Scientist: The target is bacterial RuvB, a subunit of the Holliday junction branch migration complex: MTAPLRDRFGMTYHLNFYELDDVEQIVNRSARILNIDIDDETAIEIAKRSRRTPRIANRLLKRVRDYCQVRGDGKINNDHCFNAFEMLEVDETGLDSIDRKILEIIIDKFNGGPVGLNTIAAATGEDISTIEDVYEPYLIQLGFLDRTPRAGEISLKLKVHKVENPLSSRTK

The starting nanobody, numbered sequentially, is: QVQLQESGGGLVQAGGSLRLSCAASGSIHSEMRMGWYRQAPGKQREFVAISFGGLTFFAGSVKGRFTISRDNAKNTVYLQMNSLEPEDTAVYYCNVYFQQQEYWGQGTQVTVSA

In silico complex, binder last:
Amino acid sequence: MTAPLRDRFGMTYHLNFYELDDVEQIVNRSARILNIDIDDETAIEIAKRSRRTPRIANRLLKRVRDYCQVRGDGKINNDHCFNAFEMLEVDETGLDSIDRKILEIIIDKFNGGPVGLNTIAAATGEDISTIEDVYEPYLIQLGFLDRTPRAGEISLKLKVHKVENPLSSRTK
Amino acid sequence: QVQLQESGGGLVQAGGSLRLSCAASGSIHSEMRMGWYRQAPGKQREFVAISFGGLTFFAGSVKGRFTISRDNAKNTVYLQMNSLEPEDTAVYYCNVYFQQQEYWGQGTQVTVSA
């Protein structure tokens, strides 16, 4: 886990992302602390869906546990784990229904942007802090979105970068 | 390094269908964001469709008419284009985003006659 971006100060979102192996270890440690019985295969699947983020991993672990307790046997196995992911609408890459809604709003209602994060928060019904801390950083990491030079404004990647990329225009 | 080669373009009558293919060198990975863009003469390149992690997104102008799929065994992504209109005339480009690197194909021409 020696990604160049992880090793240097710079962008806050780069400092917040962990390697998959590290997230898996965090899931296993959290399960032990919380007295949650999971196997290694289940820990890996949780880690894959945790957006490379320890806080998300711990939250997802607890939600999977709660789902499995409601099912009546209390054991976290792969079948129950995948059923929990389906109910929570989290896909194999960690994207959820809010990620999908954000992208659809930008594409359909704002022609790929630019659009303010306050507008996205209002349209999705999410707190602006959740958009800023959880959704935006991961969608940027995955290459869906870029920040514009205006604070709190984003656009679909490749919509704005050909001729009118504000950063490119300003560096002339 | 990923090299992309599009095929399947051509001339089609309005209302017709075409299937574009994009073959990738190297193995397709589940973390690859793969998609199609198009550029009509004198216009900016625009988004058409993206596939990532089982999710698909389409530009509003093609929703319901186009579908995107992958065949990982053939390292190929497909764009099925139905109910084509003259406005769909463009060069279609395959695009891959992976590990913060972006890759483009050379493009394939699609022409839709009235």
């Amino acid at each position: 886990m020696t990604a160049p971006l992880r090793d240097r100060f710079g962008m806050t979102y780069h400092l917040n992302f962990y390697e998959l192996d590290d997230v898996e270890q965090i899931v296993n440690r959290s399960a032990r602390i919380l007295n949650i019985d999971i196997d290694d295969e289940t820990a890996i699947e949780i880690a894959k869906r945790s957006r490379r983020t320890p806080r998300i991993a711990n939250r997802l672990l607890k939600r999977v546990r709660d789902y499995c307790q409601v099912r009546g046997d209390g054991k976290i196995n792969n079948d129950h784990c995948f059923n929990a992911f389906e109910m929570l609408e989290v896909d194999e890459t960690g994207l959820d229904s809010i990620d999908r809604k954000i992208l659809e709003i930008i594409i359909d209602k704002f022609n790929g942007g630019p659009v303010g994060l306050n507008t996205i928060a209002a349209a999705t019904g999410e707190d602006i802090s959740t958009i800023e801390d959880v959704y935006e950083p991961y969608l940027i990491q995955l290459g869906f979105l870029d920040r514009t030079p205006r604070a709190g404004e984003i656009s679909l990647k490749l919509k704005v970068h050909k001729v009118e990329n504000p950063l490119s225009s300003r560096t002339k | 390094q990923v090299q992309l080669q599009e095929s399947g373009g051509g001339l089609v009558q309005a209302g017709g269908s075409l299937r574009l293919s994009c073959a990738a060198s190297g193995s397709i990975h589940s973390e690859m964001r793969m998609g199609w863009y198009r550029q009509a003469p004198g216009k900016q390149r625009e988004f058409v469709a993206i596939s990532f992690g089982g999710l698909t997104f389409f530009a509003g102008s093609v929703k319901g008419r186009f579908t995107i799929s992958r065949d990982n065994a053939k390292n190929t992504v497909y764009l099925q284009m139905n109910s084509l209109e003259p406005e769909d005339t463009a060069v279609y480009y395959c695009n891959v985003y992976f590990q913060q690197q972006e890759y483009w194909g050379q493009g394939t021409q699609v022409t839709v006659s009235a």

Colleague: All structures and binding effects here are computational predictions, with no experimental measurements behind them.

Scientist: The first round is Ala59→Leu/Tyr97→Glu in the nanobody. What do those residues touch, and what happens?

Colleague: Ala59 grazes the target's Ile107, and Tyr97 lies against its Leu142, Gly143 and Lys157. Predicted affinity decreases sharply, with no reliable pose. A charge may suit the surface around Leu142 poorly, though leucine could also be responsible.

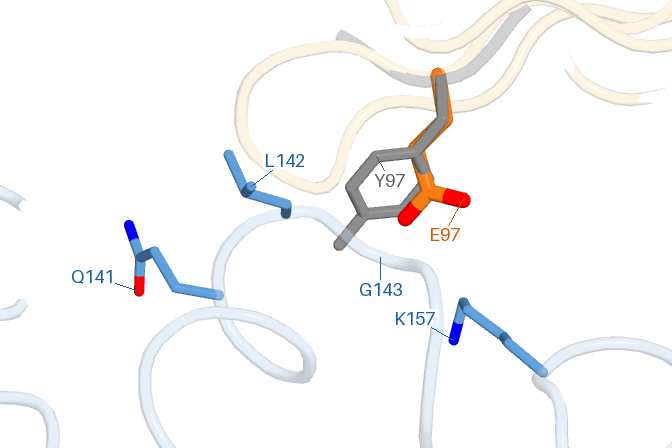
Tyr97→Glu near target Leu142, Gly143 and Lys157, with the old side chain gray, the new one orange and target residues blue. The close-ups each come from a single predicted structure, whose polar contacts are dashed; some don't hold up in repeat predictions, and the text doesn't count them.

Scientist: What about Arg33→Lys/Phe52→Val/Leu55→Ile/Phe57→Leu?

Colleague: Arg33 hydrogen-bonds to the target's Gly143 backbone. The other three cover a largely hydrophobic target patch including Leu95, Leu103, Ile107 and Phe144. The variant is level by the score. Lys33 loses the hydrogen bond, and Val52 and Leu57 touch less. In the shifted pose, new contacts with target Asp91 and Glu92 may compensate.

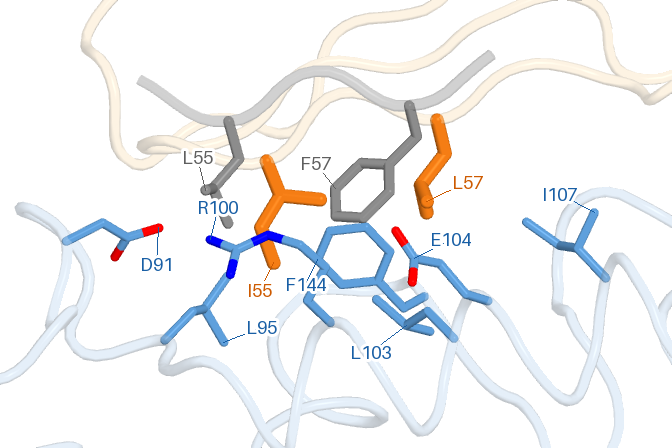
Phe57→Leu and Leu55→Ile near target Leu95, Arg100, Leu103 and Ile107.

Scientist: And Phe57→Tyr alone?

Colleague: Phe57 touches the target's Arg100, Leu103, Glu104, Ile107 and Phe144. Predicted affinity holds steady. Tyrosine keeps only the three hydrophobic partners, suggesting those matter most.

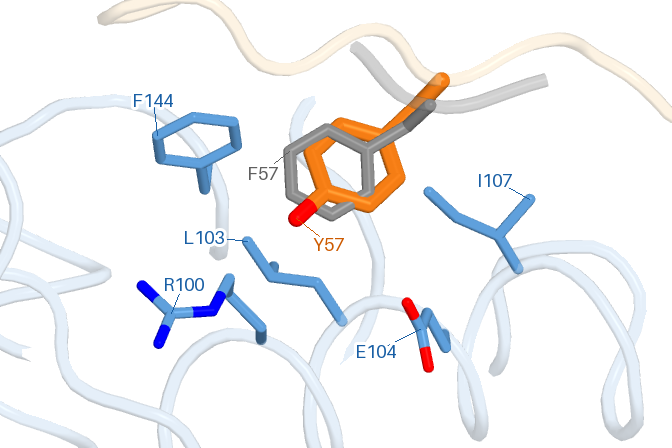
Phe57→Tyr beside target Leu103, Ile107 and Phe144.

Scientist: How does Phe52→Ser/Gly53→Arg fare?

Colleague: Phe52 rests on the target's Thr93, Leu95, Leu142 and Phe144, while Gly53 skims its Asp91 to Thr93 loop. The pair is far inferior by the score and has no dependable pose. Serine probably gives up hydrophobic burial, and arginine may crowd the loop.

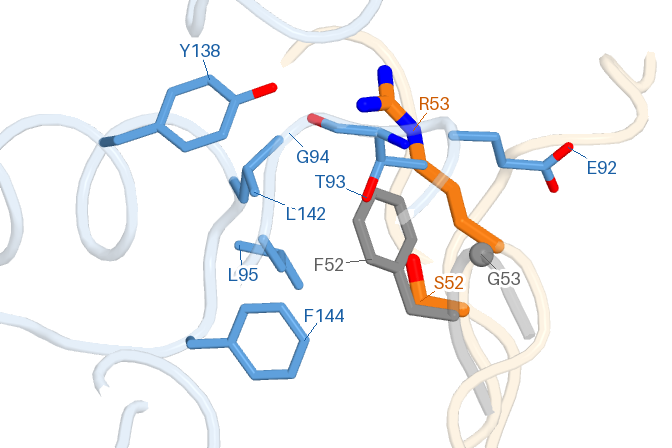
Phe52→Ser and Gly53→Arg near target Glu92, Thr93, Leu95 and Phe144.

Scientist: Glu31 forms a salt bridge with the target's Arg52. What does Glu31→Phe do?

Colleague: Predicted affinity increases, and this becomes the baseline. The pose shifts, with the ring lying on target Lys48 and Thr93. Covering their nonpolar parts may be worth more than an exposed salt bridge.

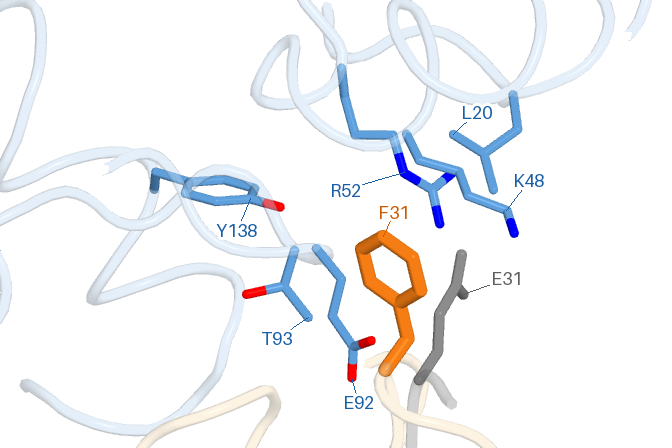
Glu31→Phe near target Lys48, Arg52 and Thr93.

Scientist: Next is Phe31→Thr/Gly53→His/Gly54→Tyr/Gln100→Trp.

Colleague: Phe31 has those Lys48 and Thr93 contacts. The glycines brush the target loop around Glu92, and Gln100 grazes target Gln141. Predicted affinity decreases steeply, and no convincing pose emerges. Ring loss or added bulk could be responsible.

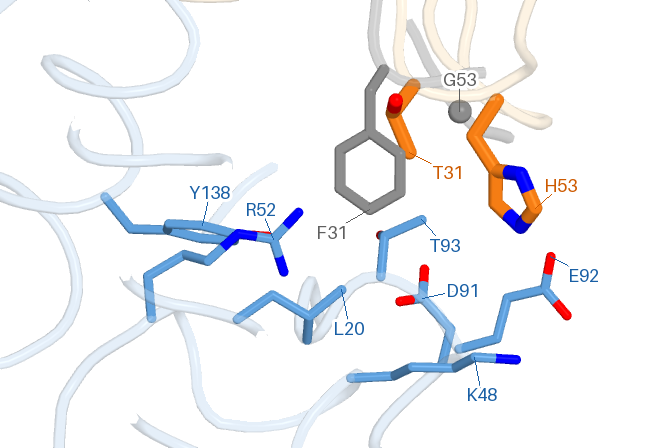
Phe31→Thr and Gly53→His near target Lys48, Glu92 and Thr93.

Scientist: What about Arg33→Gln/Phe52→Tyr?

Colleague: Arg33 bonds to the target's Gly143 backbone and touches its Phe144 and Leu158, while Phe52 occupies the patch between Leu95 and Leu142. The result is much inferior by the score. The pose shifts, yet Gln33 bonds to both the Leu142 and Gly143 backbones, and Tyr52 keeps the same partners. The contacts explain little, though burying a hydroxyl may be costly.

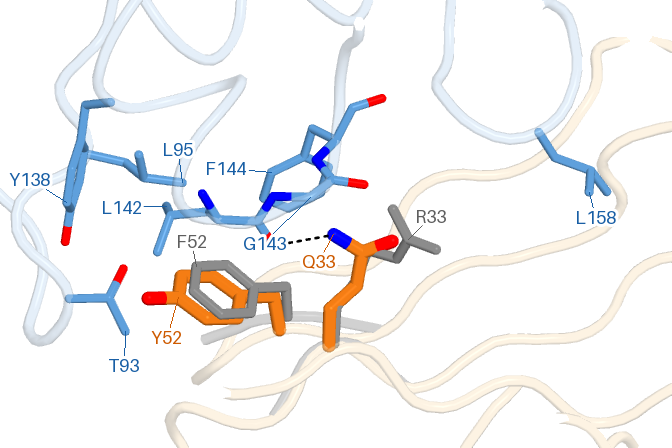
Phe52→Tyr and Arg33→Gln near target Leu95, Leu142, Gly143 and Phe144.

Scientist: And Ser30→His/Phe31→Leu/Tyr97→Leu/Glu102→Tyr?

Colleague: On the target, Ser30 touches Glu92, Phe31 touches Lys48 and Thr93, and Tyr97 touches Leu142, Gly143 and Lys157. Glu102 has no stable partner. Predicted affinity decreases greatly. Tyr102 gains a backbone hydrogen bond in a shifted pose, but Leu31 keeps only Thr93 and Leu97 only Gly143. Losing the two rings may outweigh that gain.

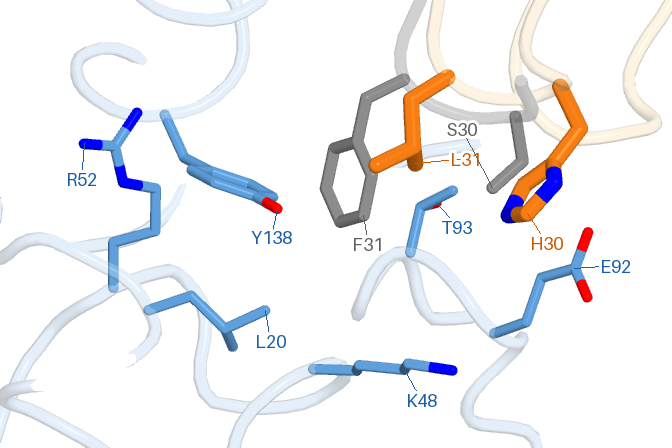
Phe31→Leu and Ser30→His near target Lys48, Glu92 and Thr93.

Scientist: How about Arg33→Gln/Phe57→Leu?

Colleague: Arg33 still holds the target's Gly143 backbone, and Phe57 touches its Leu103, Glu104, Ile107 and Phe144. This pair is superior by the score and is carried forward. The pose shifts, Gln33 bonds to the Leu142 backbone, and Leu57 keeps the hydrophobic contacts. Neither earns separate credit, but the result casts suspicion on Tyr52 in the earlier pairing.

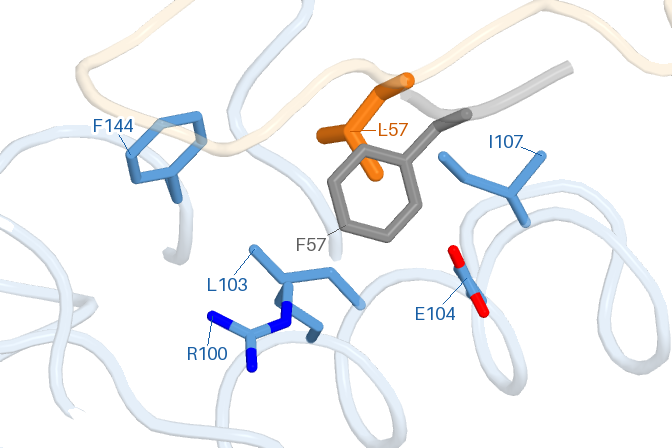
Phe57→Leu beside target Leu103, Ile107 and Phe144.

Scientist: Gly53 only skims the target's Asp91, Glu92 and Thr93. What happens with Gly53→Ala?

Colleague: Predicted affinity decreases sharply, leaving no trustworthy pose. In this baseline, the turn may need glycine's flexibility or small size.

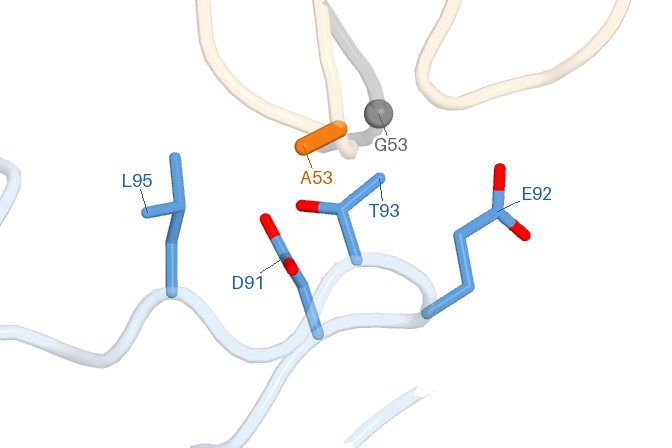
Gly53→Ala beside target Asp91, Glu92 and Thr93.

Scientist: And Thr56→Pro, where threonine grazes the target's Glu104?

Colleague: It is far inferior by the score, again without a credible pose. Proline restricts the backbone and may displace the nanobody's neighbouring Leu55 and Leu57.

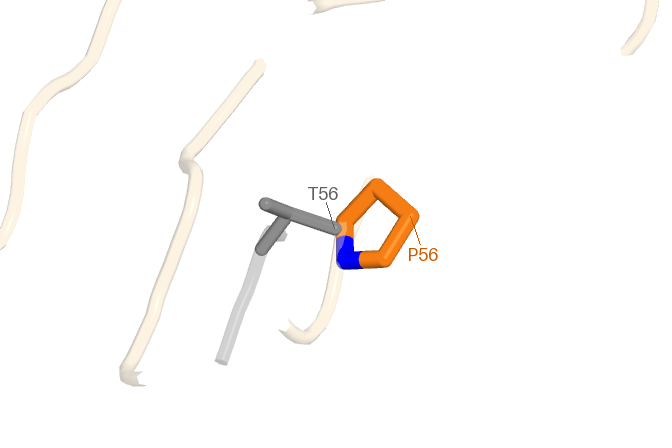
Thr56→Pro, with no target residue close enough to be drawn.

Scientist: What does Ile50→Gly/Tyr97→Asp give?

Colleague: Ile50 lightly touches the target's Phe144 and Leu158, and Tyr97 rests on its Gly143. Predicted affinity decreases heavily, and the pose is unresolved. Glycine may leave a cavity, while aspartate may be hard to bury.

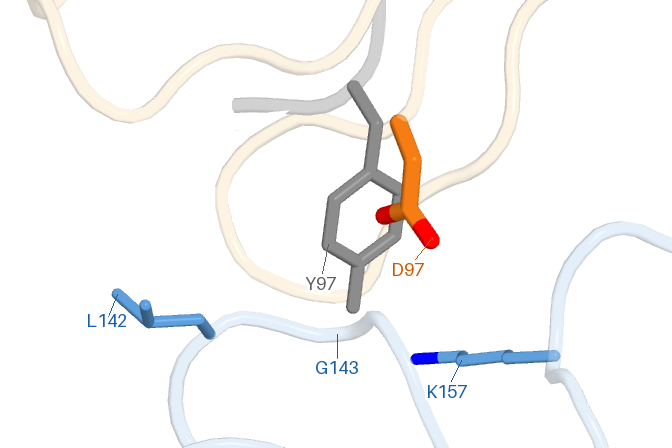
Tyr97→Asp near target Leu142, Gly143 and Lys157.

Scientist: Next comes Phe52→Tyr/Leu57→Asp/Tyr97→Asn/Gln100→Glu.

Colleague: Phe52 and Leu57 flank the target's Phe144, Tyr97 meets its Gly143, and Gln100 has no regular contact. The variant is much inferior by the score, with no reliable placement. Polar groups on the hydrophobic patch are a likely cause.

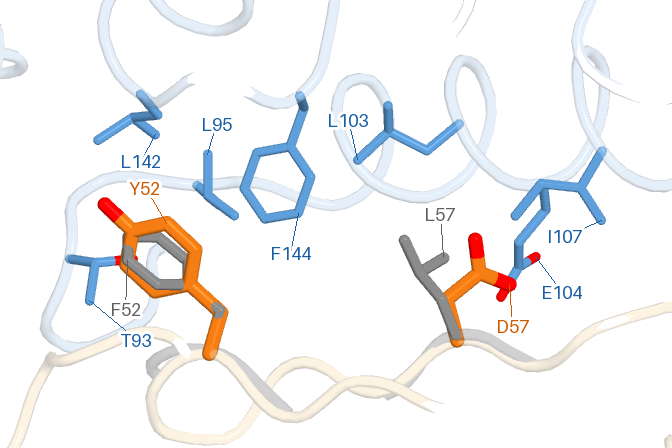
Phe52→Tyr and Leu57→Asp near target Leu95, Leu103, Ile107 and Phe144.

Scientist: Glu102 has no steady partner. What about Glu102→Asp?

Colleague: Predicted affinity is essentially unchanged. Aspartate finds no partner in this pose either, which probably explains it.

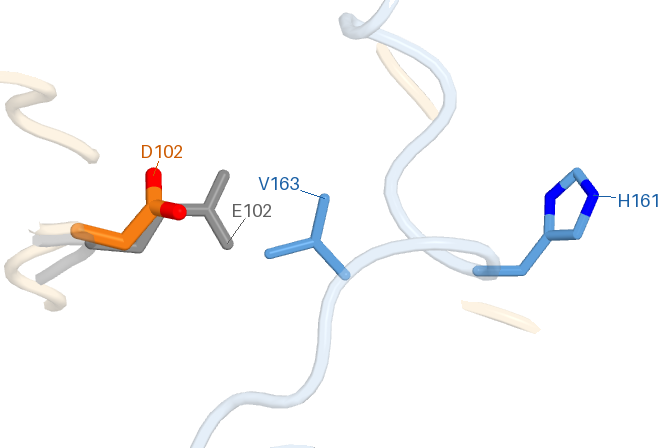
Glu102→Asp near target His161 and Val163.

Scientist: And Ser30→Lys/Phe31→Thr?

Colleague: Ser30 hydrogen-bonds to the target's Glu92, and Phe31 lies on its Thr93. Predicted affinity decreases by a wide margin. Lys30 hardly reaches Glu92 despite the opposite charge, while Thr31 still meets Thr93. The lost bond or the smaller side chain at 31 could explain it.

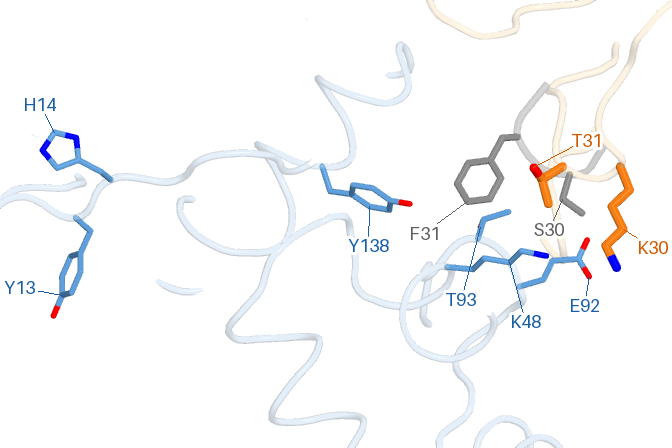
Phe31→Thr and Ser30→Lys near target Lys48, Glu92 and Thr93.

Scientist: How does Gly53→Ala/Gly54→Arg/Tyr97→Phe/Glu102→Asp fare?

Colleague: Gly53 skims the target's Asp91 loop, Gly54's backbone bonds to Asp91, Tyr97 touches target Gly143, and Glu102 is unpartnered. The combination is superior by the score and becomes the baseline. In a shifted pose, Ala53 meets target Glu92 and Thr93, and Phe97 covers Leu142 and Gly143. Arg54 forms a salt bridge with target Glu86, as Asp102 does with Lys157 and Lys159. Alone, Ala53 is strongly unfavorable and Asp102 neutral, so their effects seem to depend on the accompanying mutations.

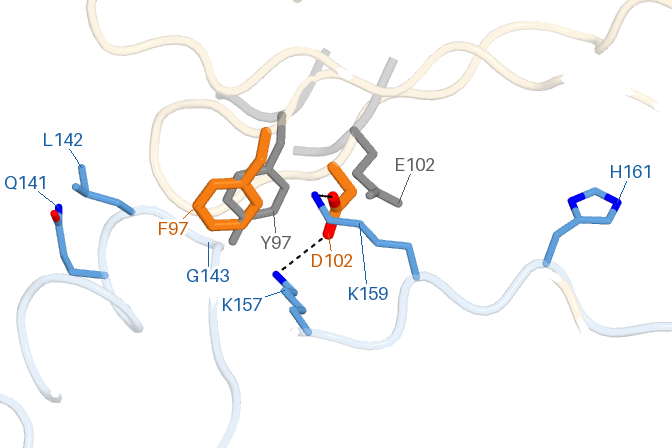
Tyr97→Phe and Glu102→Asp near target Leu142, Gly143, Lys157 and Lys159.

Scientist: Met34 makes no stable target contact. What does Met34→Ile do?

Colleague: It ties with the baseline by the score. Isoleucine also stays off the target, presumably leaving the interface undisturbed.

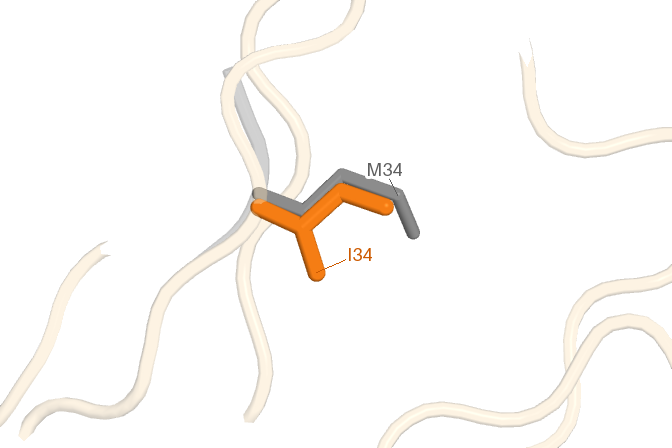
Met34→Ile, with no target residue close enough to be drawn.

Scientist: And Phe31→Gln/Gln33→Asn/Phe52→Leu/Ala53→His?

Colleague: Phe31 and Ala53 lie on the target's Thr93, and Phe52 spans its Leu95 patch. Gln33 hydrogen-bonds to target Leu142, Gly143 and Lys159. Predicted affinity decreases sharply. The pose shifts and His53 bonds to Glu92, but Gln31 makes only glancing contact, Asn33 keeps only the Leu142 bond, and Leu52 loses Leu95. Arg54's salt bridge also disappears. Together, these losses probably outweigh the gain.

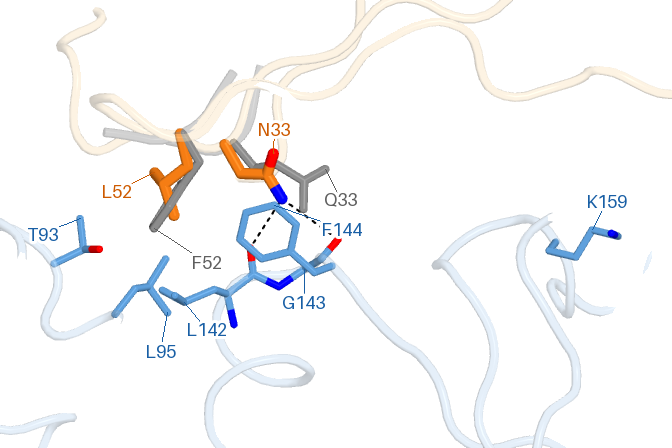
Phe52→Leu and Gln33→Asn near target Leu95, Leu142, Gly143 and Lys159.

Scientist: Which design is best overall?

Colleague: The one carrying Glu31→Phe/Arg33→Gln/Gly53→Ala/Gly54→Arg/Phe57→Leu/Tyr97→Phe/Glu102→Asp. It is far superior to the start by the score, with a confidently predicted interface: QVQLQESGGGLVQAGGSLRLSCAASGSIHSFMQMGWYRQAPGKQREFVAISFARLTLFAGSVKGRFTISRDNAKNTVYLQMNSLEPEDTAVYYCNVFFQQQDYWGQGTQVTVSA

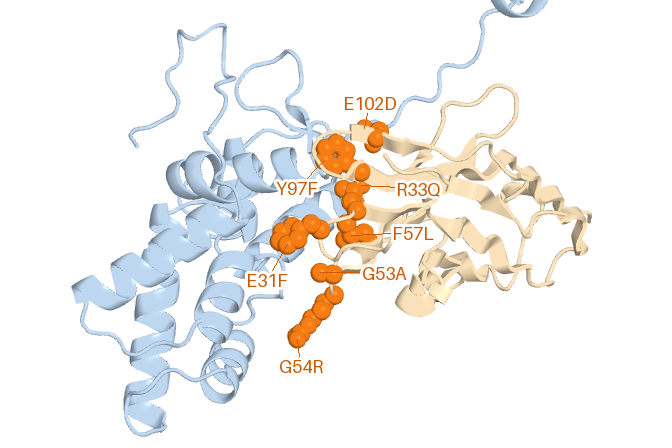
The final complex, with the target pale blue, the nanobody pale orange and side chains that differ from the start as orange spheres.

Scientist: So what does this target want from a binder?

Colleague: The predictions favor hydrophobic cover for the target's Leu95, Leu103, Ile107, Leu142 and Phe144, supplied by the nanobody's Phe47, Ile50, Phe52, Leu55 and Leu57. Position 57 also tolerates an aromatic ring. They favor phenylalanine at 31, an aromatic at 97, and glutamine at 33 reaching the target's Leu142 and Gly143 backbone. Around that core, the nanobody's Arg54, Lys63 and Asp102 meet opposite target charges at Glu86, Asp108 and Lys157 with Lys159.

They disfavor proline at 56 and alanine at 53 on its own. Polar replacements at 52 and 97, aspartate at 57 and bulky residues at 53 also look worth avoiding, although that evidence comes only from combined mutations.